The target is a LexA repressor DNA-binding domain-containing protein from Chloroflexota: MSYISEMKPETARVLAYLREYVKARNGMAPALNEVSKACYMSINQVRIHLEILEARGFLRREPRRARAIWLIDDADD

The starting binder is a nanobody: QVQLQESGGGLVQAGGSLRLSCKASGIRLSLSSTTWYRQAPGKERELVALISPKGVIDTVDSVKGRFTISRDNVQNTVYLEMNNLKPEDTAVYYCNARRYGRYERYWGQGTQVTVSS

In silico complex, binder last:
């Protein structure tokens, strides 16, 4: 179960952008600089929010690969 | 085999403090995301606070400034320090861990926190 309502607005904005981007591009995730520009955040802030989202269970990442973000559907909680 | 054991719950008066512990075996919390959840009777389980492997902390607004999450890598334990407790904080508190880059979630059995007015 995803609890976006308990999420800080900045973190929720990143998640919303990721979902829209991936949907529009047949599963391809954005590069960090695209998230940075779209969400009005530094790249370091983006990395922090991605780590929070991964810790919350909304996505998985491979930090050494560009665009290596996979969104996760929460089925249980 | 992964085991998480919460402790430190109990009955406390409003305004009081408790420190919860989540001790882990079979998983290194320094390489994991650890989250405290709580569930009050008749309510959905809700996230309270998390700490990532790199030490990034996210705390929900309803407990911000009152609850602090921390990790002791030597003891392989994550804590939730709860101050200025309110009756609304009454719930079973669960810790959850997930290895970095993995989707499996491991849960403890929970510890009851009861805040009386």
């Amino acid at each position: 179960m995803s609890y976006i309502s308990e999420m800080k607005p900045e973190t929720a904005r990143v998640l919303a952008y990721l979902r829209e981007y991936v949907k529009a591009r047949n599963g391809m995730a954005p590069a960090l600089n695209e998230v940075s520009k779209a969400c009005y955040m530094s790249i370091n802030q983006v990395r922090i929010h991605l780590e929070i989202l991964e810790a919350r269970g909304f996505l998985r990442r491979e930090p050494r690969r560009a665009r290596a973000i996979w969104l996760i559907d929460d089925a249980d909680d | 085999q992964v085991q998480l054991q919460e402790s430190g719950g109990g009955l406390v008066q409003a305004g009081g403090s408790l420190r919860l512990s989540c001790k882990a075996s079979g998983i290194r919390l320094s390489l994991s995301s650890t989250t405290w959840y709580r569930q009050a009777p008749g309510k959905e389980r809700e996230l309270v606070a998390l700490i990532s492997p790199k030490g990034v902390i996210d705390t929900v607004d309803s407990v911000k400034g009152r609850f602090t999450i921390s990790r002791d890598n030597v003891q392989n334990t994550v804590y939730l320090e709860m101050n200025n407790l309110k009756p609304e904080d009454t719930a079973v508190y669960y810790c959850n861990a997930r290895r970095y880059g993995r989707y499996e979630r491991y849960w403890g059995q929970g510890t009851q926190v009861t805040v009386s007015s």

The target's site centers on a helix bearing Ile48, Glu51, Ile52, Glu54, Ala55 and Arg56, flanked by a strand and by loops near both chain ends. Numbering is sequential along each chain, with no antibody scheme. Every structure and binding effect here is a computational prediction, not a measurement. Each trial alters the template, the best design so far.

## Trial 1: Y103F

Y103F, in CDR3, looks neutral for predicted binding. The starting design has no reliable pose to compare with, but Phe103 rests against target Ile72. The template is unchanged.

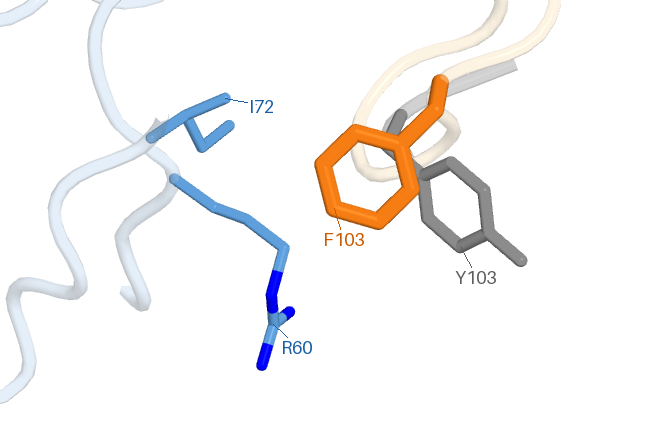
Y103F near target Arg60 and Ile72, with the old side chain gray, the new one orange and target residues blue. In every panel, a dashed line is a polar contact in that particular model; the discussion ignores those that don't recur across predictions.

## Trial 2: Y100M

Against the template, Y100M ranks higher for predicted binding and is kept. Met100 in CDR3 lies against target Glu54 and Ala55, where a flexible, nonpolar chain may fit better than a rigid ring.

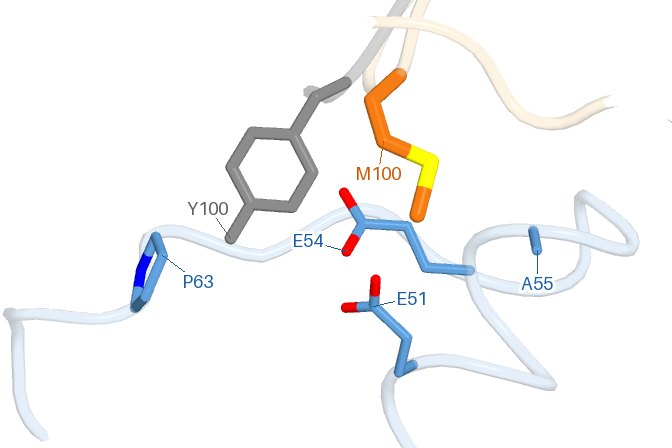
Y100M with target Glu51, Glu54, Ala55 and Pro63.

## Trial 3: R98L

Predicted binding deteriorates sharply after R98L, which is dropped. Arg98 in CDR3 hydrogen-bonds to the backbone of target Ala55. Leucine's side chain cannot do that, and the variant has no dependable pose.

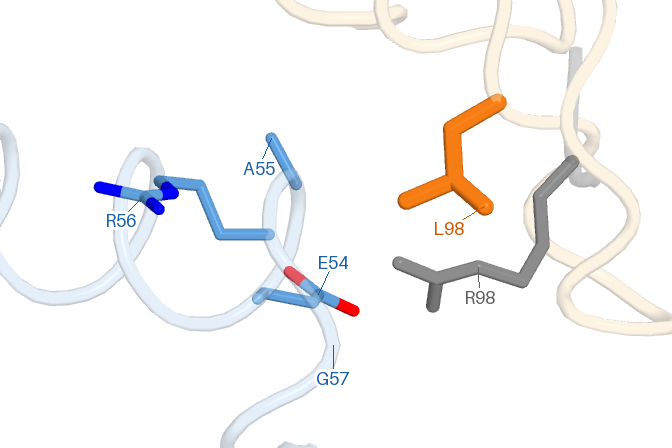
R98L with target Glu54 through Gly57.

## Trial 4: M100R

Modeling suggests that with M100R the binder retains its affinity. Arg100 only grazes target Glu54, giving up methionine's packing, and binder Ser33 and Arg98 lose their hydrogen bonds to target Ala55. Perhaps in compensation, binder Lys54 forms a salt bridge with target Glu51, and the binder's Gly101 backbone bonds to target Glu54. The template keeps Met100.

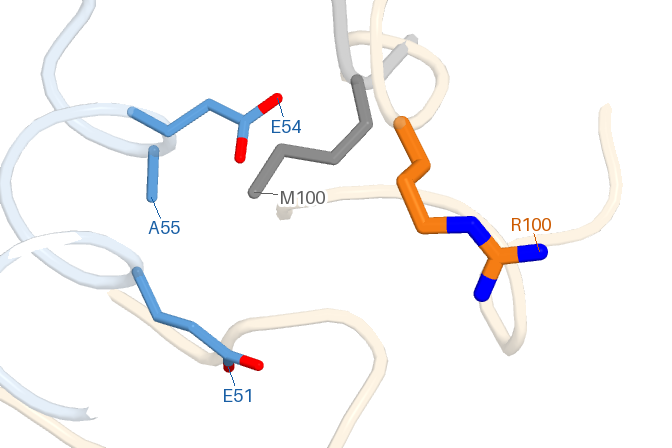
M100R with target Glu51, Glu54 and Ala55.

## Trial 5: S33I and T59E

The predicted consequence of S33I with T59E is weaker binding, so neither is kept. In the template, CDR1's Ser33 touches target Ala55 and bonds to its backbone, while CDR2's Thr59 uses its own backbone to bond to target Lys8. The variant cannot be placed reliably, and either replacement could be responsible.

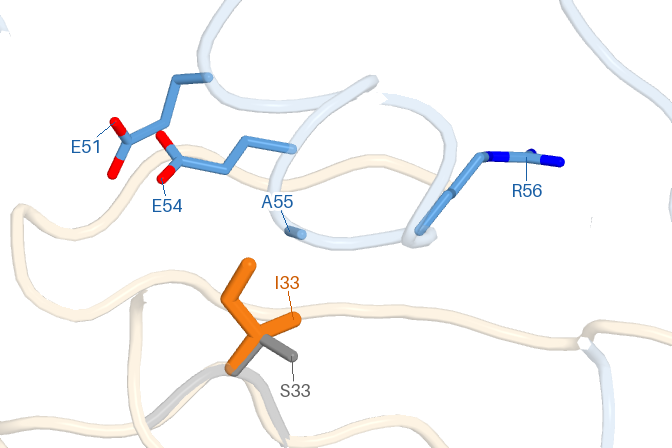
S33I laid onto the template's pose, with target Glu51, Glu54, Ala55 and Arg56.

## Trial 6: K54R and M100H

K54R with M100H seems binding-neutral in the model. Arg54 in CDR2 adds a salt bridge to lysine's packing against target Glu51, though it remains near the target's positive Arg61. His100 trades methionine's contacts for a hydrogen bond to target Glu54 and packing against Pro63. Elsewhere, hydrogen bonds are both gained and lost, and the template stands.

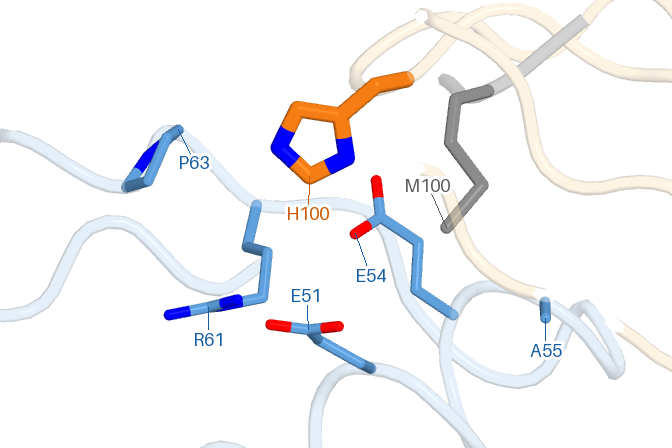
M100H with target Glu51, Glu54, Ala55, Arg61 and Pro63.

## Trial 7: S33E

The S33E variant ranks far below the template for predicted binding and is discarded. Binder Ser33 sits right against target Ala55, and no trustworthy pose emerges with glutamate. A longer, negative side chain plausibly fits poorly beside the target's acidic Glu51 and Glu54.

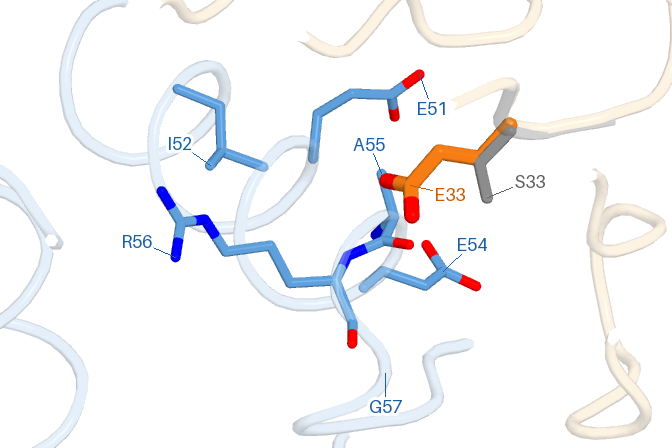
S33E laid onto the template's pose, with target residues including Glu51, Glu54 and Ala55.

## Trial 8: S33L

Computed binding falls steeply after S33L, so serine stays. Leucine lacks the hydroxyl to bond with target Ala55, and the pose is again uncertain. Since charged and nonpolar replacements both fare badly, size may be the shared problem.

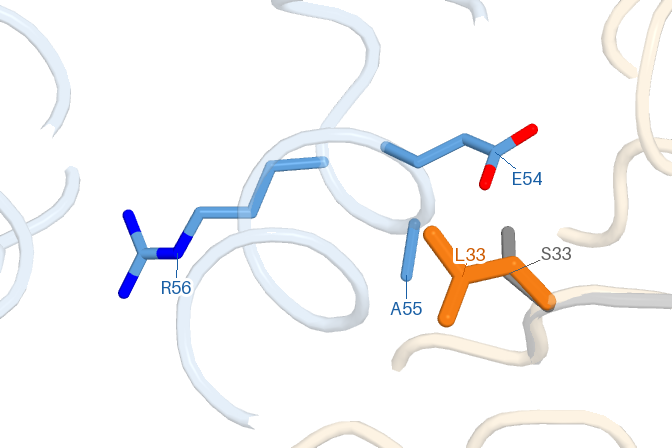
S33L laid onto the template's pose, with target Glu54, Ala55 and Arg56.

## Trial 9: S52T

Modeling suggests that the binder gains affinity with S52T, which joins the template. Like serine, Thr52 in CDR2 touches and hydrogen-bonds to target Glu51, so its extra methyl may act by adjusting the surrounding fit. Binder Val56 shifts from target Glu51 to Ile48, and binder Gly101 and Tyr103 gain hydrogen bonds to target Glu54 and Arg60, respectively. Binder Ser33 and Arg98 lose theirs to target Ala55.

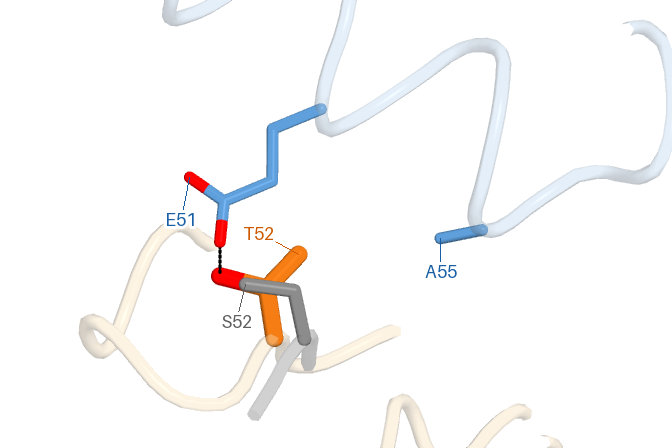
S52T with target Glu51 and Ala55.

## Trial 10: S33L and K54S

Combining S33L and K54S greatly weakens predicted binding, and both are dropped. The template's Ser33 and Lys54 lean on target Ala55 and Glu51, whereas the variant finds no convincing pose. Leucine's earlier result makes it a suspect, but K54S is untested alone.

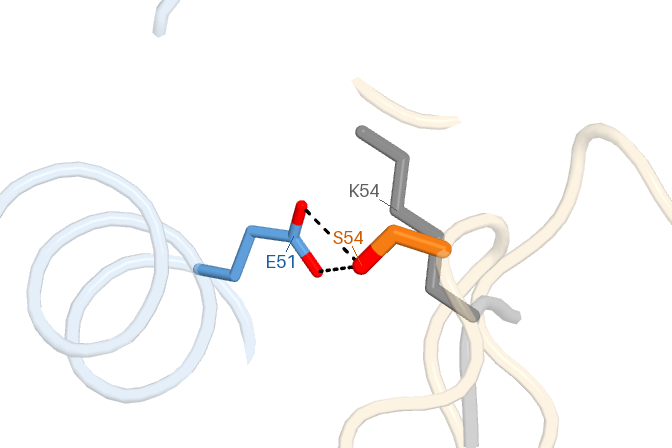
K54S with target Glu51.

## Trial 11: D58E and M100R

D58E with M100R appears to hurt predicted binding badly, so the template stands. Asp58 in CDR2 forms salt bridges with target Lys8 and Arg56 and touches Ile52, while binder Met100 meets target Glu54. The variant's pose is unresolved. M100R was tolerated on an earlier template, which hints, without proof, that glutamate is too long here despite keeping the charge.

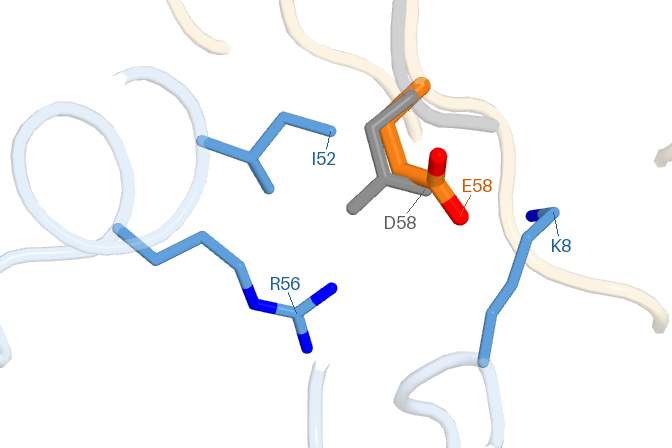
D58E laid onto the template's pose, with target Lys8, Ile52 and Arg56.

## Trial 12: L50F and D58S

The variant with L50F and D58S ranks far lower for predicted binding and is set aside. Phenylalanine adds bulk where binder Leu50 meets target Ala55, and serine removes the charge that pairs with target Lys8 and Arg56. Either could explain the lack of a reliable pose.

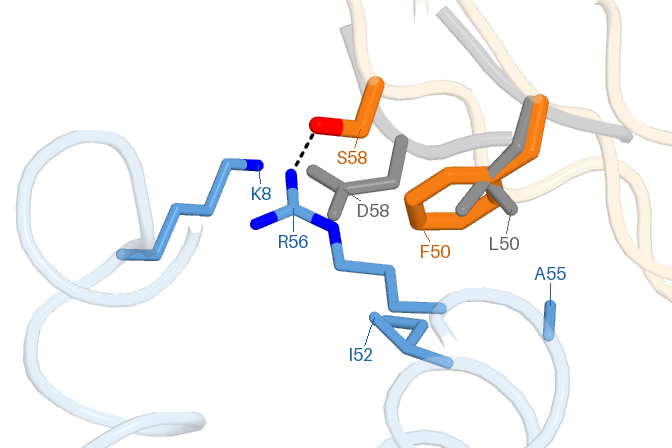
L50F and D58S with target Lys8, Ile52, Ala55 and Arg56.

## Trial 13: R98L

On the template carrying Thr52, predicted binding deteriorates sharply after R98L, and arginine stays. Binder Arg98 now only brushes target Glu54, Ala55, Gly57 and Ile72, yet the variant cannot be placed with confidence. Such light contacts do not explain the loss.

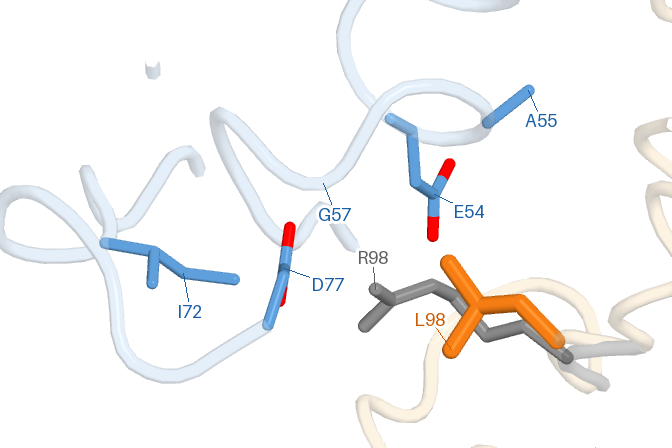
R98L laid onto the template's pose, with target Glu54, Ala55, Gly57, Ile72 and Asp77.

## Trial 14: T35K and K54R

With T35K and K54R, the binder is predicted to gain affinity, and both carry forward. Thr35 in CDR1 hardly reaches target Ala55, but the longer Lys35 bonds to its backbone and forms a salt bridge with target Asp77. Binder Arg54 adds a salt bridge to target Glu51. Both put positive charge against an acid, so either could contribute.

Binder Glu44, Asp61 and Trp107 also pick up target Tyr3, Glu6 and Asp77, respectively, while binder Asp58 loses its bridge to target Arg56.

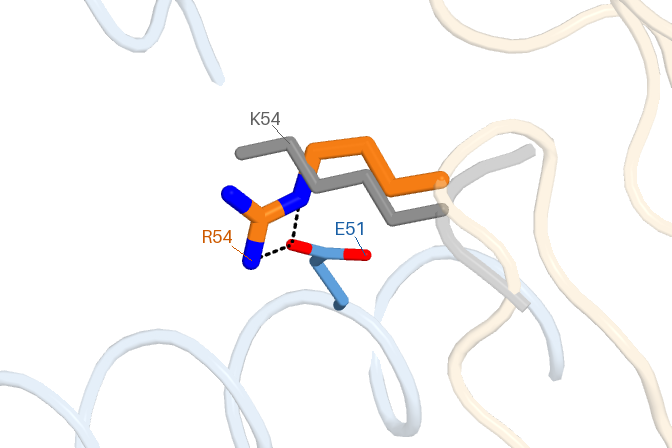
K54R with target Glu51.

## Trial 15: R28S and R98L

The computed consequence of R28S with R98L is stronger binding, and both enter the template. Binder position 28 makes no lasting target contact before or after. Leu98 exchanges arginine's salt bridge with target Asp77 for packing against Ala55, and binder Tyr103 now touches and hydrogen-bonds to target Glu54. Binder Lys35 may have made arginine dispensable by bonding to the Ala55 backbone, though a contribution from R28S cannot be excluded.

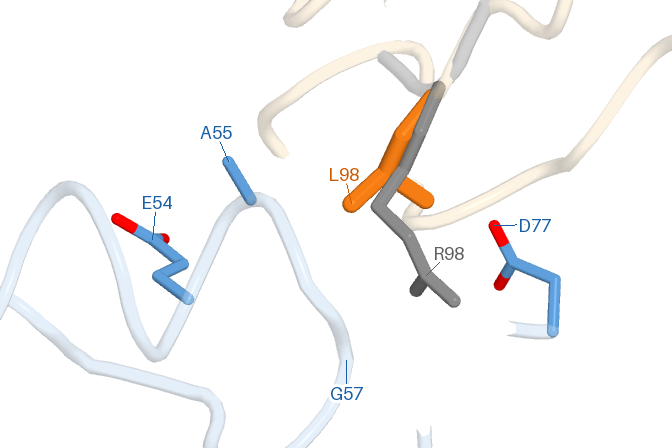
R98L with target Glu54, Ala55, Gly57 and Asp77.

## Trial 16: S33N and L98G

S33N with L98G seems to hurt modeled binding severely, and neither is kept. Asn33 still touches target Ala55, but Gly98 has no side chain to do so, and binder Met100 and Tyr103 lose their hold on target Glu54. A looser CDR3, crowding at position 33, or both could be the cause.

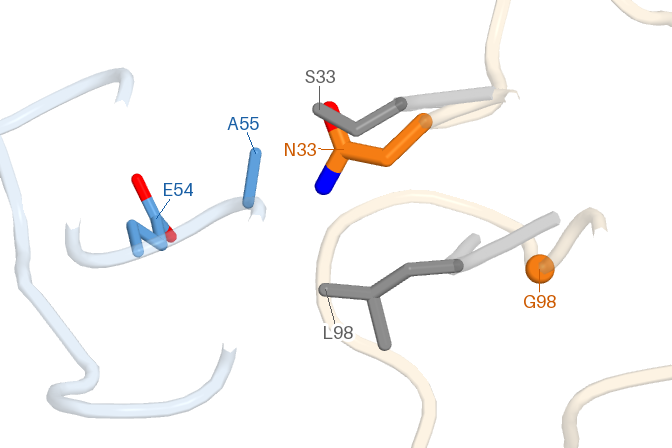
S33N and L98G with target Glu54 and Ala55.

## What this target wants

The best design comes from trial 15, carries R28S, T35K, S52T, K54R, R98L and Y100M, and ranks far above the start for predicted binding: QVQLQESGGGLVQAGGSLRLSCKASGISLSLSSTKWYRQAPGKERELVALITPRGVIDTVDSVKGRFTISRDNVQNTVYLEMNNLKPEDTAVYYCNALRMGRYERYWGQGTQVTVSS

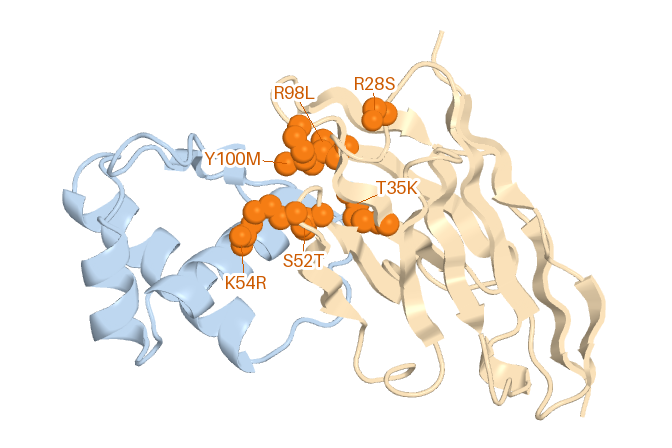
The final complex, with the target pale blue, the binder pale orange and side chains that differ from the start as orange spheres.

In this confidently modeled interface, the predictions favor a close fit around target Ala55: a small Ser33, nonpolar Leu50 and Leu98, and Lys35 reaching its backbone. Target Glu51 suits the hydroxyl of binder Thr52 and the positive charge of Arg54. Target Glu54 meets binder Tyr103 and Met100, though position 100 tolerated polar residues earlier on.

Target Lys8 pairs with the binder's acidic Asp58 and Asp61, while binder framework residues, including Tyr37, Leu47 and Ser62, hydrogen-bond to the target's loops.

The predictions argue against bulk at binder position 33 and, less conclusively, against changing Asp58 or putting glycine at 98. Leucine at 98 depends on context: it is favored only in the design that also has Ser28, Lys35 and Arg54.